# Nanobody substitutions against a Paraburkholderia pilus assembly protein

The target was a pilus assembly protein from Paraburkholderia.

Target sequence: MPAATELGHTFELQAGLSLEQQLQSWAHDAGWTLTWNLTDDWVVPGNKSYGTDFAQAAQQVIEQAANNGADIRADLYSGNRSLVVHQAGAVR

Starting nanobody, numbered sequentially: QVQLQESGGGLVQAGGSLRLSCAASGSVSNIYIMGWYRQAPGKQRELVAAITSDGITIYANSVKGRFTISRDNAANTVYLQMNSLKPEDTAVYYCNVGLLRGGGRLIKYWGQGTQVTVSS

Predicted starting complex, target first:
């Protein structure tokens, strides 16, 4: 498939909206399944643009949330187009 | 605690409209996000729409242009106007609210769900 089919499909976070809900919308648009295996959710504090690849964009978002103190990580299953977000556990 | 009362579900023919309502009561002074998810048999629950207390919205692409979310902050009530309904919209629709806590954390509460059935 030509890479050009992803032009204009930039994933963006909007400040003030739920992190989980925005990632669910991204996943739906990209044909991925997002499993939010947490009880916690967060308000996104600032607008930010990510690239056109859902998997890369979502991993960056979760990494940034983790760097900001959320105890979460994402596991990517590209073969099934599935992303699971869950508690990071005791790793420090 | 927050209690959620959903209403407005039912059976409707394709092309028709329904309006869902969800009223929140109890400890409601800090409800930041209100919204709707849906779950069809054999599928995962999916976001339909959400709205913040200051009116910022998010919609699933499958419902954009057909569904409109709104809220009445004084009544702690969220609405989903569903127009141009399709058989694919058949699902249990769940109200969800998020109460804002420190650090931007959201504490979420769920309604019991209301059935929407769209016949051809």
């Amino acid at each position: 498939m030509p890479a050009a089919t992803e032009l204009g499909h930039t994933f963006e976070l909007q400040a003030g909206l739920s992190l989980e809900q925005q990632l669910q919308s991204w996943a739906h648009d990209a044909g991925w399944t997002l499993t939010w295996n947490l009880t916690d959710d967060w308000v996104v504090p600032g607008n930010k643009s990510y690239g056109t690849d859902f998997a890369q964009a979502a991993q960056q978002v979760i990494e940034q949330a983790a760097n900001n103190g959320a105890d979460i990580r994402a596991d990517l299953y590209s073969g099934n187009r599935s992303l699971v977000v869950h508690q990071a556990g005791a790793v420090r | 605690q927050v209690q959620l009362q959903e209403s407005g579900g039912g059976l409707v023919q394709a092309g028709g409209s329904l309006r869902l309502s969800c009223a929140a009561s109890g400890s409601v002074s800090n409800i930041y996000i209100m919204g709707w998810y849906r779950q069809a048999p054999g599928k995962q629950r999916e976001l339909v729409a959400a709205i913040t207390s200051d009116g910022i919205t998010i919609y699933a692409n499958s419902v954009k242009g057909r569904f409109t979310i709104s809220r009445d902050n004084a009544a702690n009530t969220v609405y989903l106007q569903m127009n141009s309904l399709k058989p694919e919209d058949t699902a249990v629709y769940y109200c969800n609210v998020g109460l804002l806590r420190g650090g931007g954390r959201l504490i979420k509460y769920w309604g019991q769900g209301t059935q929407v059935t769209v016949s051809s």

Nothing was measured in a lab: every structure and outcome is a computed prediction.

## Variant 1: I58V/L106F

Binder I58, in CDR2, packed against target Q22. Binder L106, in CDR3, lay against target S18, D41, W42 and V43, with a backbone hydrogen bond to D41. According to the structural model, the pair decreased binding. F106 kept leucine's contacts, but V58 only grazed the target, so reduced packing may have contributed.

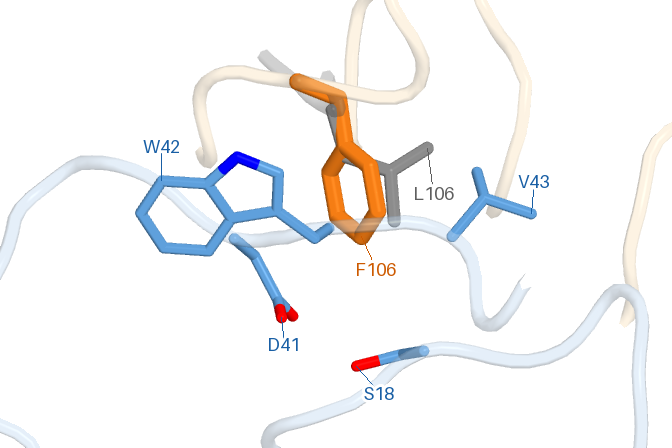
L106F beside target S18, D41, W42 and V43, with the old side chain gray, the new orange and target residues blue. Each close-up shows one of several predicted models, with close polar atoms joined by dashes; some don't hold up in repeat predictions, and the text doesn't count them.

## Variant 2: T52D

Binder T52, in CDR2, brushed target G16 and L17. Against the current lead, still the starting design, T52D was predicted to bind more weakly. D52 packed on target L17, and binder Y37 lost its hydrogen bond to target E20. A charge probably sat poorly beside leucine.

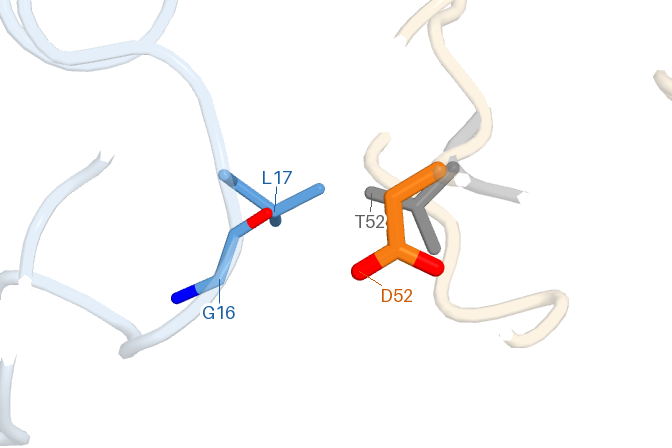
T52D with target G16 and L17.

## Variant 3: R105K/K108Y

In CDR3, R105 formed a salt bridge with target D40, and K108 with target E20 and D41. The predicted result was a loss of binding. K105 kept its bridge, while Y108 hydrogen-bonded to D41 without pairing charges. Either substitution could have been responsible.

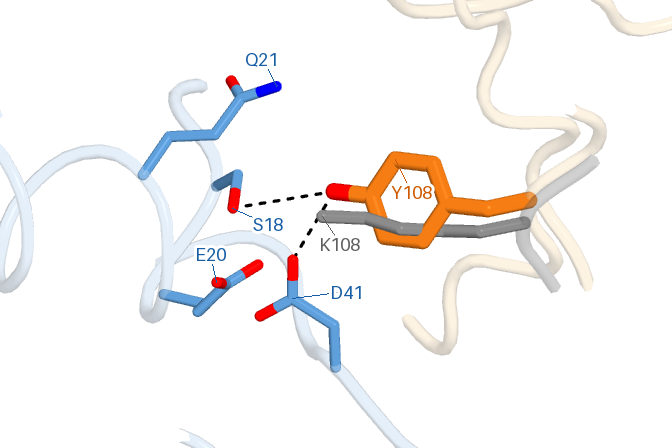
K108Y with target S18, E20, Q21 and D41.

## Variant 4: I58W/R105Q/L106F

This variant replaced the binder residues touching target Q22, D40 and the patch around W42. Computed affinity was far lower than the current lead's. The model could not place the binder reliably, leaving no contacts to explain the drop.

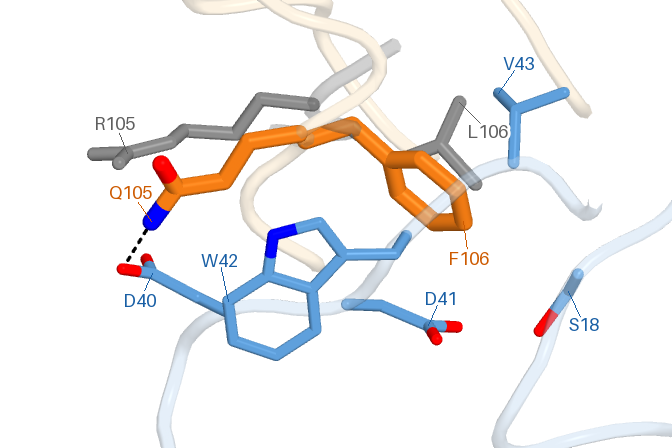
L106F and R105Q with target S18 and D40 through V43.

## Variant 5: N96L/L106I

Binder N96, at the base of CDR3, grazed target Q21, while L106 covered the W42 patch. The pair greatly weakened the predicted association, and no dependable binding geometry emerged. Isoleucine's earlier branching may have fitted badly, but N96L could equally have been the cause.

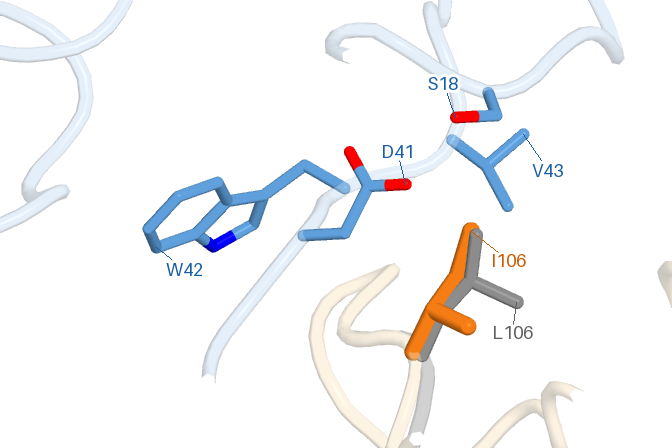
L106I with target S18, D41, W42 and V43.

## Variant 6: R105F

Binder R105 paired with target D40. In the model, R105F decreased binding. F105 packed on target D40 and W42, but this apparently did not compensate for losing a positive charge beside an acidic loop.

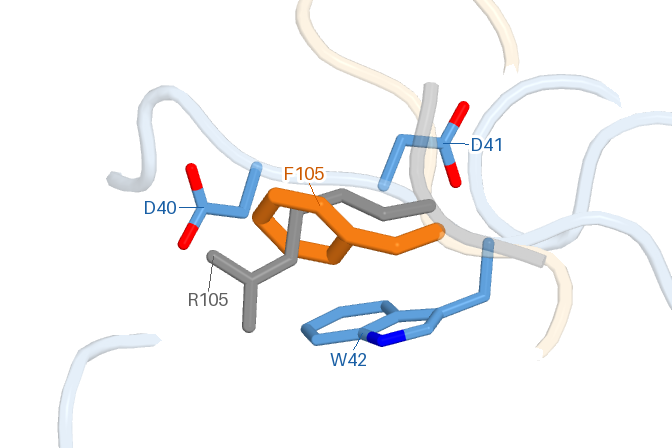
R105F with target D40, D41 and W42.

## Variant 7: I56R/K108H

Binder I56, in CDR2, packed on target L17, and K108 bridged target E20 and D41. Predicted binding was stronger, and this variant became the current lead. R56 hydrogen-bonded to the target's A15 backbone and packed on G16, while H108 hydrogen-bonded to D41. Binder S62 also gained a bond to target H28. Neither substitution was isolated, but the salt bridges at 108 appeared dispensable in this combination.

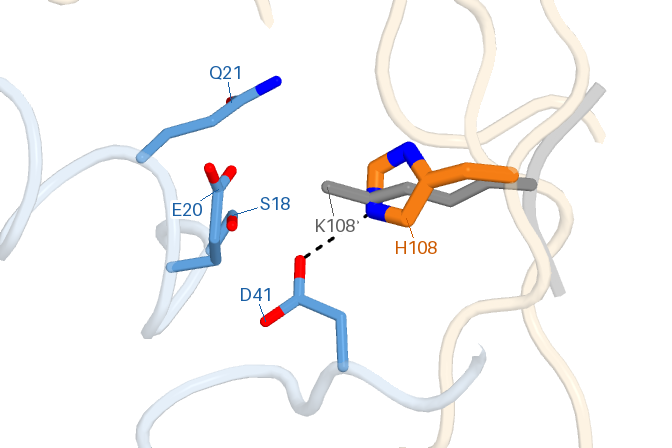
K108H with target S18, E20, Q21 and D41.

## Variant 8: I33L/I58T/L100M

In the current lead, I33 of CDR1 packed on target S18, I58 on target L17, Q21 and Q22, and L100 of CDR3 brushed target V43. The expected result was a loss of binding. L33 shifted to Q21 and M100 packed on V43, but T58 made no consistent contact. Like valine, threonine may have been too short.

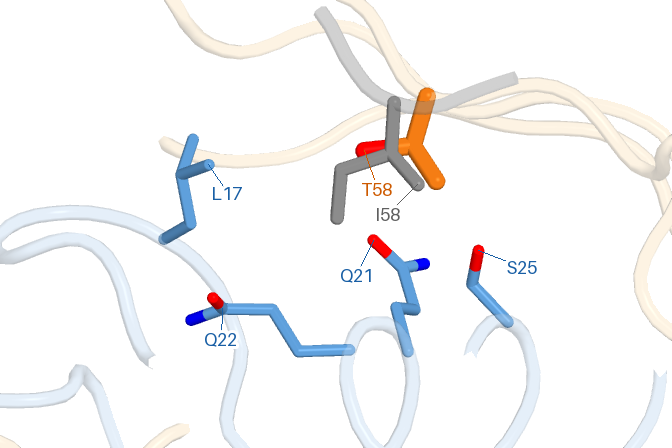
I58T with target L17, Q21, Q22 and S25.

## Variant 9: I33T/R105Q/L106G

Binder I33 touched target S18, R105 touched D40 and W42, and L106 covered the W42 patch. Modelled affinity was far lower. T33 and Q105 hydrogen-bonded to target Q21 and D40, respectively. G106 kept the backbone bond but lost all packing, and binder Y32 left target G16. Emptying the patch was a plausible cause.

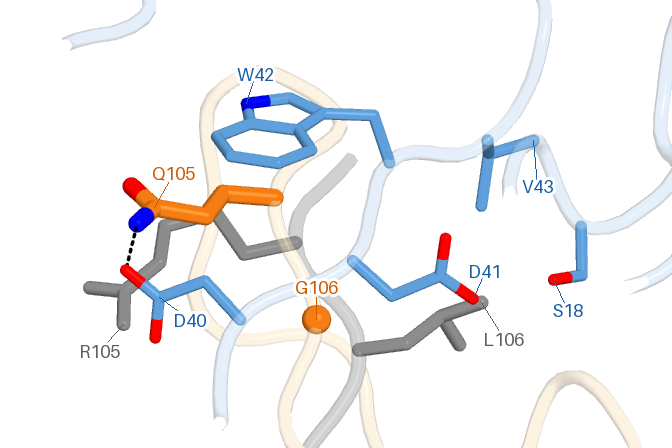
L106G and R105Q with target S18 and D40 through V43.

## Variant 10: I58L

Binder I58 lay against target L17, Q21 and Q22. Relative to the current lead, I58L strengthened the predicted association and was carried forward. L58 packed on just Q21 and Q22, and binder S62 lost its bond to target H28. The contacts did not explain the gain, though leucine's shape may have suited the helix better.

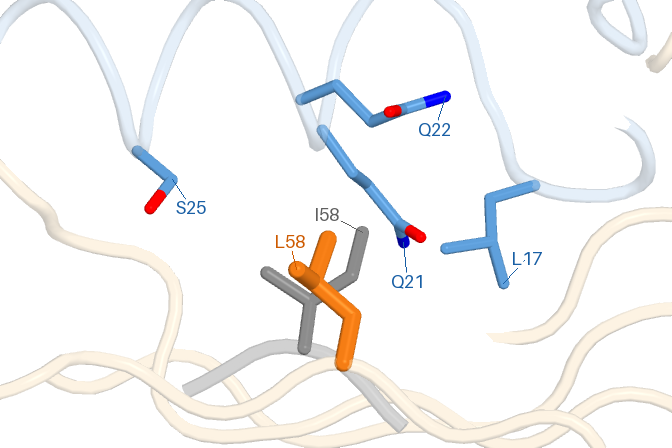
I58L with target L17, Q21, Q22 and S25.

## Variant 11: S29A/T52N/I107R

Binder S29, in CDR1, had no consistent contact; T52 grazed target G16 and L17, and I107 of CDR3 grazed T39 and D40. According to the model, the trio increased binding, and it became the current lead. A29 stayed out of contact. N52 packed on target L17 and hydrogen-bonded to the G16 backbone, and R107 bonded to the T39 backbone. Both bonds may have helped: unlike aspartate, asparagine is neutral and can donate a hydrogen bond.

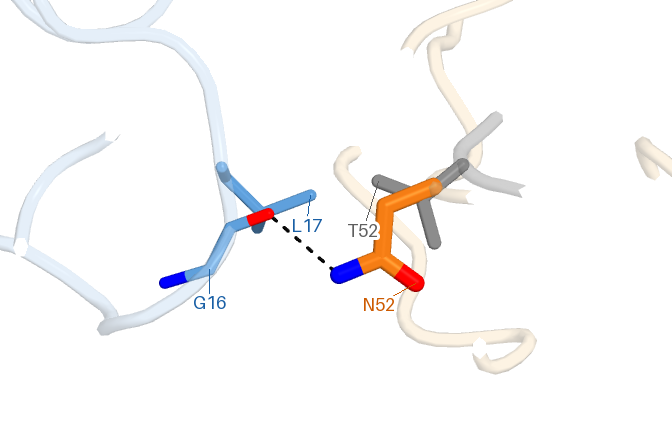
T52N with target G16 and L17.

## Variant 12: L58Y

Binder L58 packed on target Q21 and Q22. Predicted binding with L58Y was about equivalent, so leucine stayed. Y58 touched target L17, Q22 and S25 and hydrogen-bonded to S25, apparently exchanging one adequate fit for another.

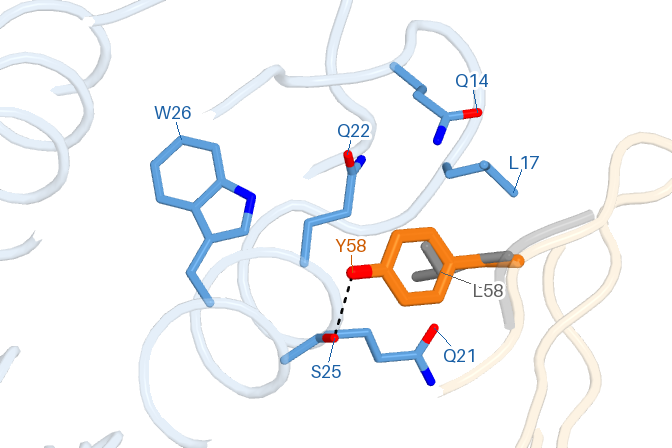
L58Y with target residues including L17, Q21, Q22 and S25.

## Variant 13: R101Y

Binder R101, in CDR3, formed a salt bridge with target D40. The model indicated essentially no change in binding, and R101 was retained. Y101 made no lasting contact, suggesting that this bridge contributed little.

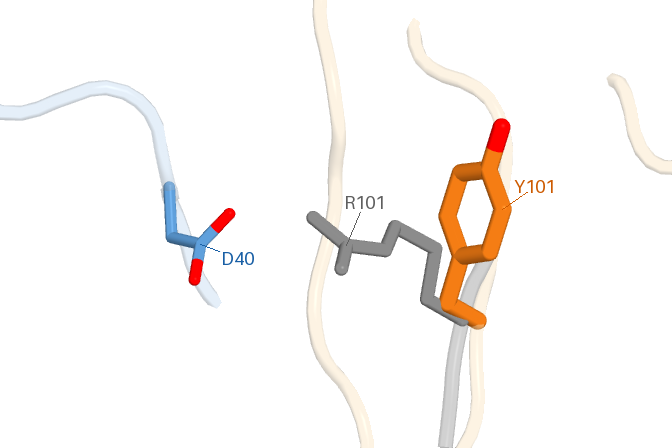
R101Y with target D40.

## Variant 14: A50V/N52Y

In CDR2, A50 grazed target Q21, while N52 bonded to the target's G16 backbone and packed on L17. Computed affinity was far lower. V50 packed on Q21, and Y52 traded the G16 bond for bonds to Q21 and the S18 backbone. Binder Y32 lost its packing on G16, so the added bulk may have disturbed neighbouring contacts.

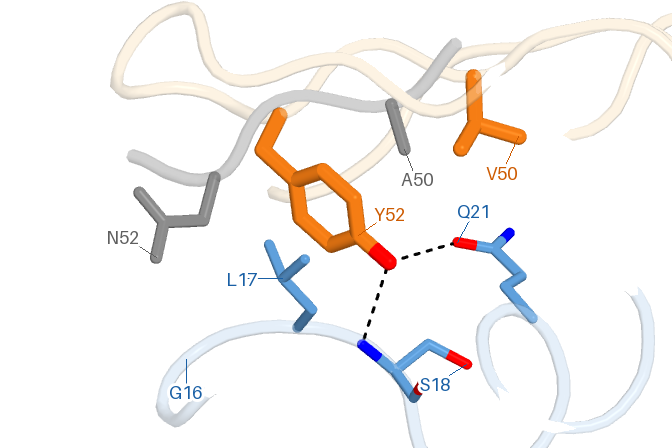
N52Y and A50V with target G16, L17, S18 and Q21.

## Variant 15: R56L/R107P/H108K

Binder R56 and R107 bonded to the backbones of target A15 and T39, and H108 bonded to D41. The three substitutions weakened the predicted association. L56 packed on target L17, P107 only skimmed D40, and K108 regained its salt bridges. Losing both bonds to the target's backbone probably outweighed the restored charge pairs.

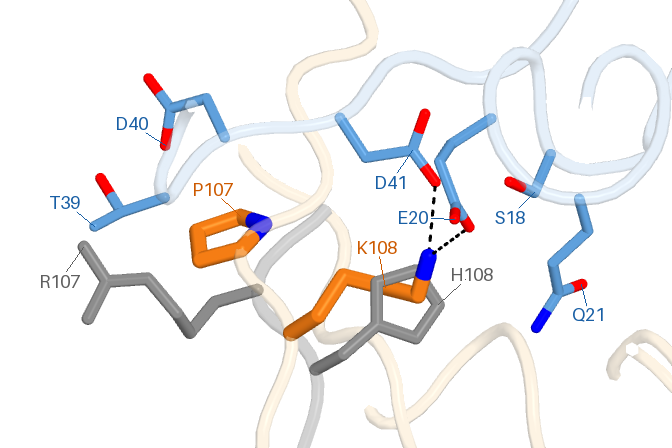
H108K and R107P with target residues including E20, T39, D40 and D41.

## Variant 16: Y32R/R56F/L106N

Binder Y32, in CDR1, bonded to the target's G16 backbone and packed on G16 and V43. R56 bonded to target A15, and L106 covered the W42 patch. In the model, binding decreased sharply. R32 and F56 made only glancing contacts, while N106 added a bond to target D41 but lost S18. Lost bonds and a polar group on a partly hydrophobic patch could both have mattered.

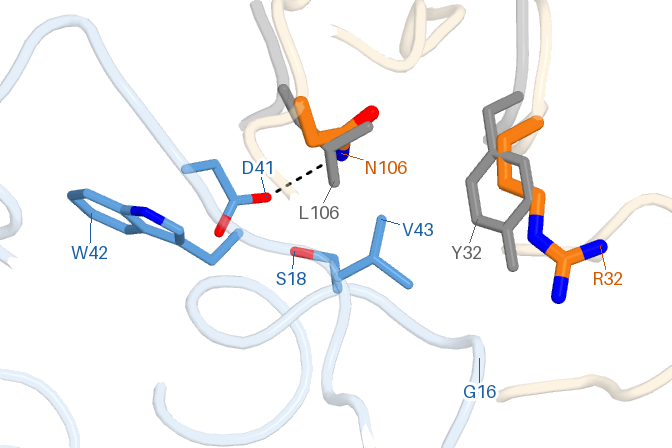
L106N and Y32R with target G16, S18, D41, W42 and V43.

## Variant 17: L58F/L100F

Binder L58 packed on target Q21 and Q22, and L100 brushed V43. Predicted binding was roughly equivalent, and the current lead was kept. F58 packed on target Q22 and S25, while F100 made no consistent contact. As with tyrosine, position 58 seemed to accommodate a ring without benefit.

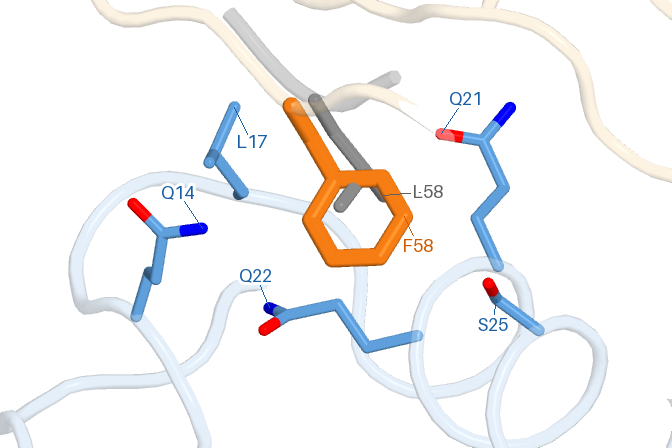
L58F with target residues including L17, Q21, Q22 and S25.

## Variant 18: L106F/H108D

Binder L106 covered the target's W42 patch, and H108 bonded to D41. The expected result was a large loss of binding. F106 preserved leucine's contacts, but D108 placed a negative charge near target E20 and D41. Repulsion was a likely contributor, although L106F was never tested alone.

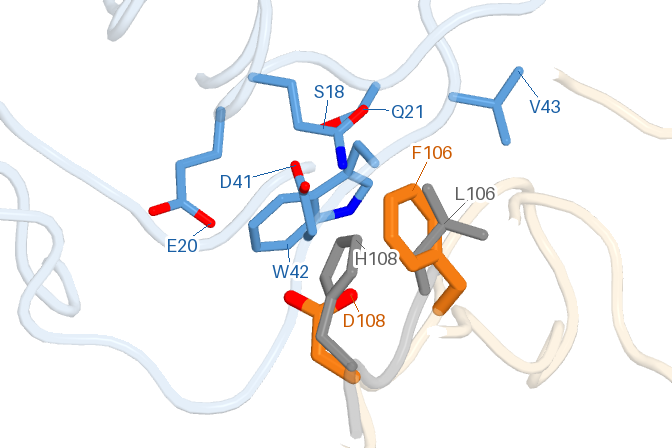
L106F and H108D with target S18, E20, Q21, D41, W42 and V43.

## The final design

The best design was variant 11, carrying S29A/T52N/I56R/I58L/I107R/K108H. It was predicted to bind far better than the start, with a confidently modelled interface.

Final sequence: QVQLQESGGGLVQAGGSLRLSCAASGSVANIYIMGWYRQAPGKQRELVAAINSDGRTLYANSVKGRFTISRDNAANTVYLQMNSLKPEDTAVYYCNVGLLRGGGRLRHYWGQGTQVTVSS

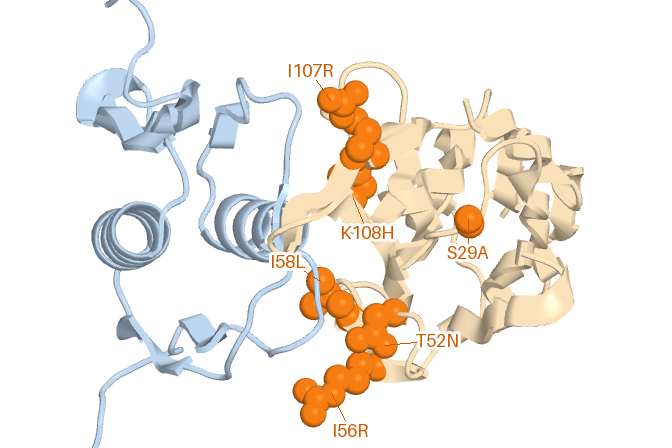
The final complex, with the target pale blue, the binder pale orange and side chains differing from the start as orange spheres.

## What this target wants from a binder

The predictions favored a CDR3 running along the target's D41–V43 strand, with backbone bonds from G104 and L106 and leucine covering the W42 patch. Every variant replacing L106 fared worse, though each carried other substitutions. They also favored side chains that donate hydrogen bonds to the target's loop backbones: Y32 and N52 to G16, R56 to A15, and R107 to T39.

Near the target's acidic residues, the predictions favored arginine at binder position 105 and histidine at 108, while R101 was replaceable. Against the helix at target Q21 and Q22, position 58 suited leucine, with tyrosine or phenylalanine tolerated. Framework residues Y37, Q44, E46, L47 and N61 completed the interface but were never varied.

The predictions argued against aspartate at 52 and phenylalanine at 105. Less certainly, since these came in combinations, they disfavored aspartate at 108, added bulk at 50 and 52, and short side chains or tryptophan at 58.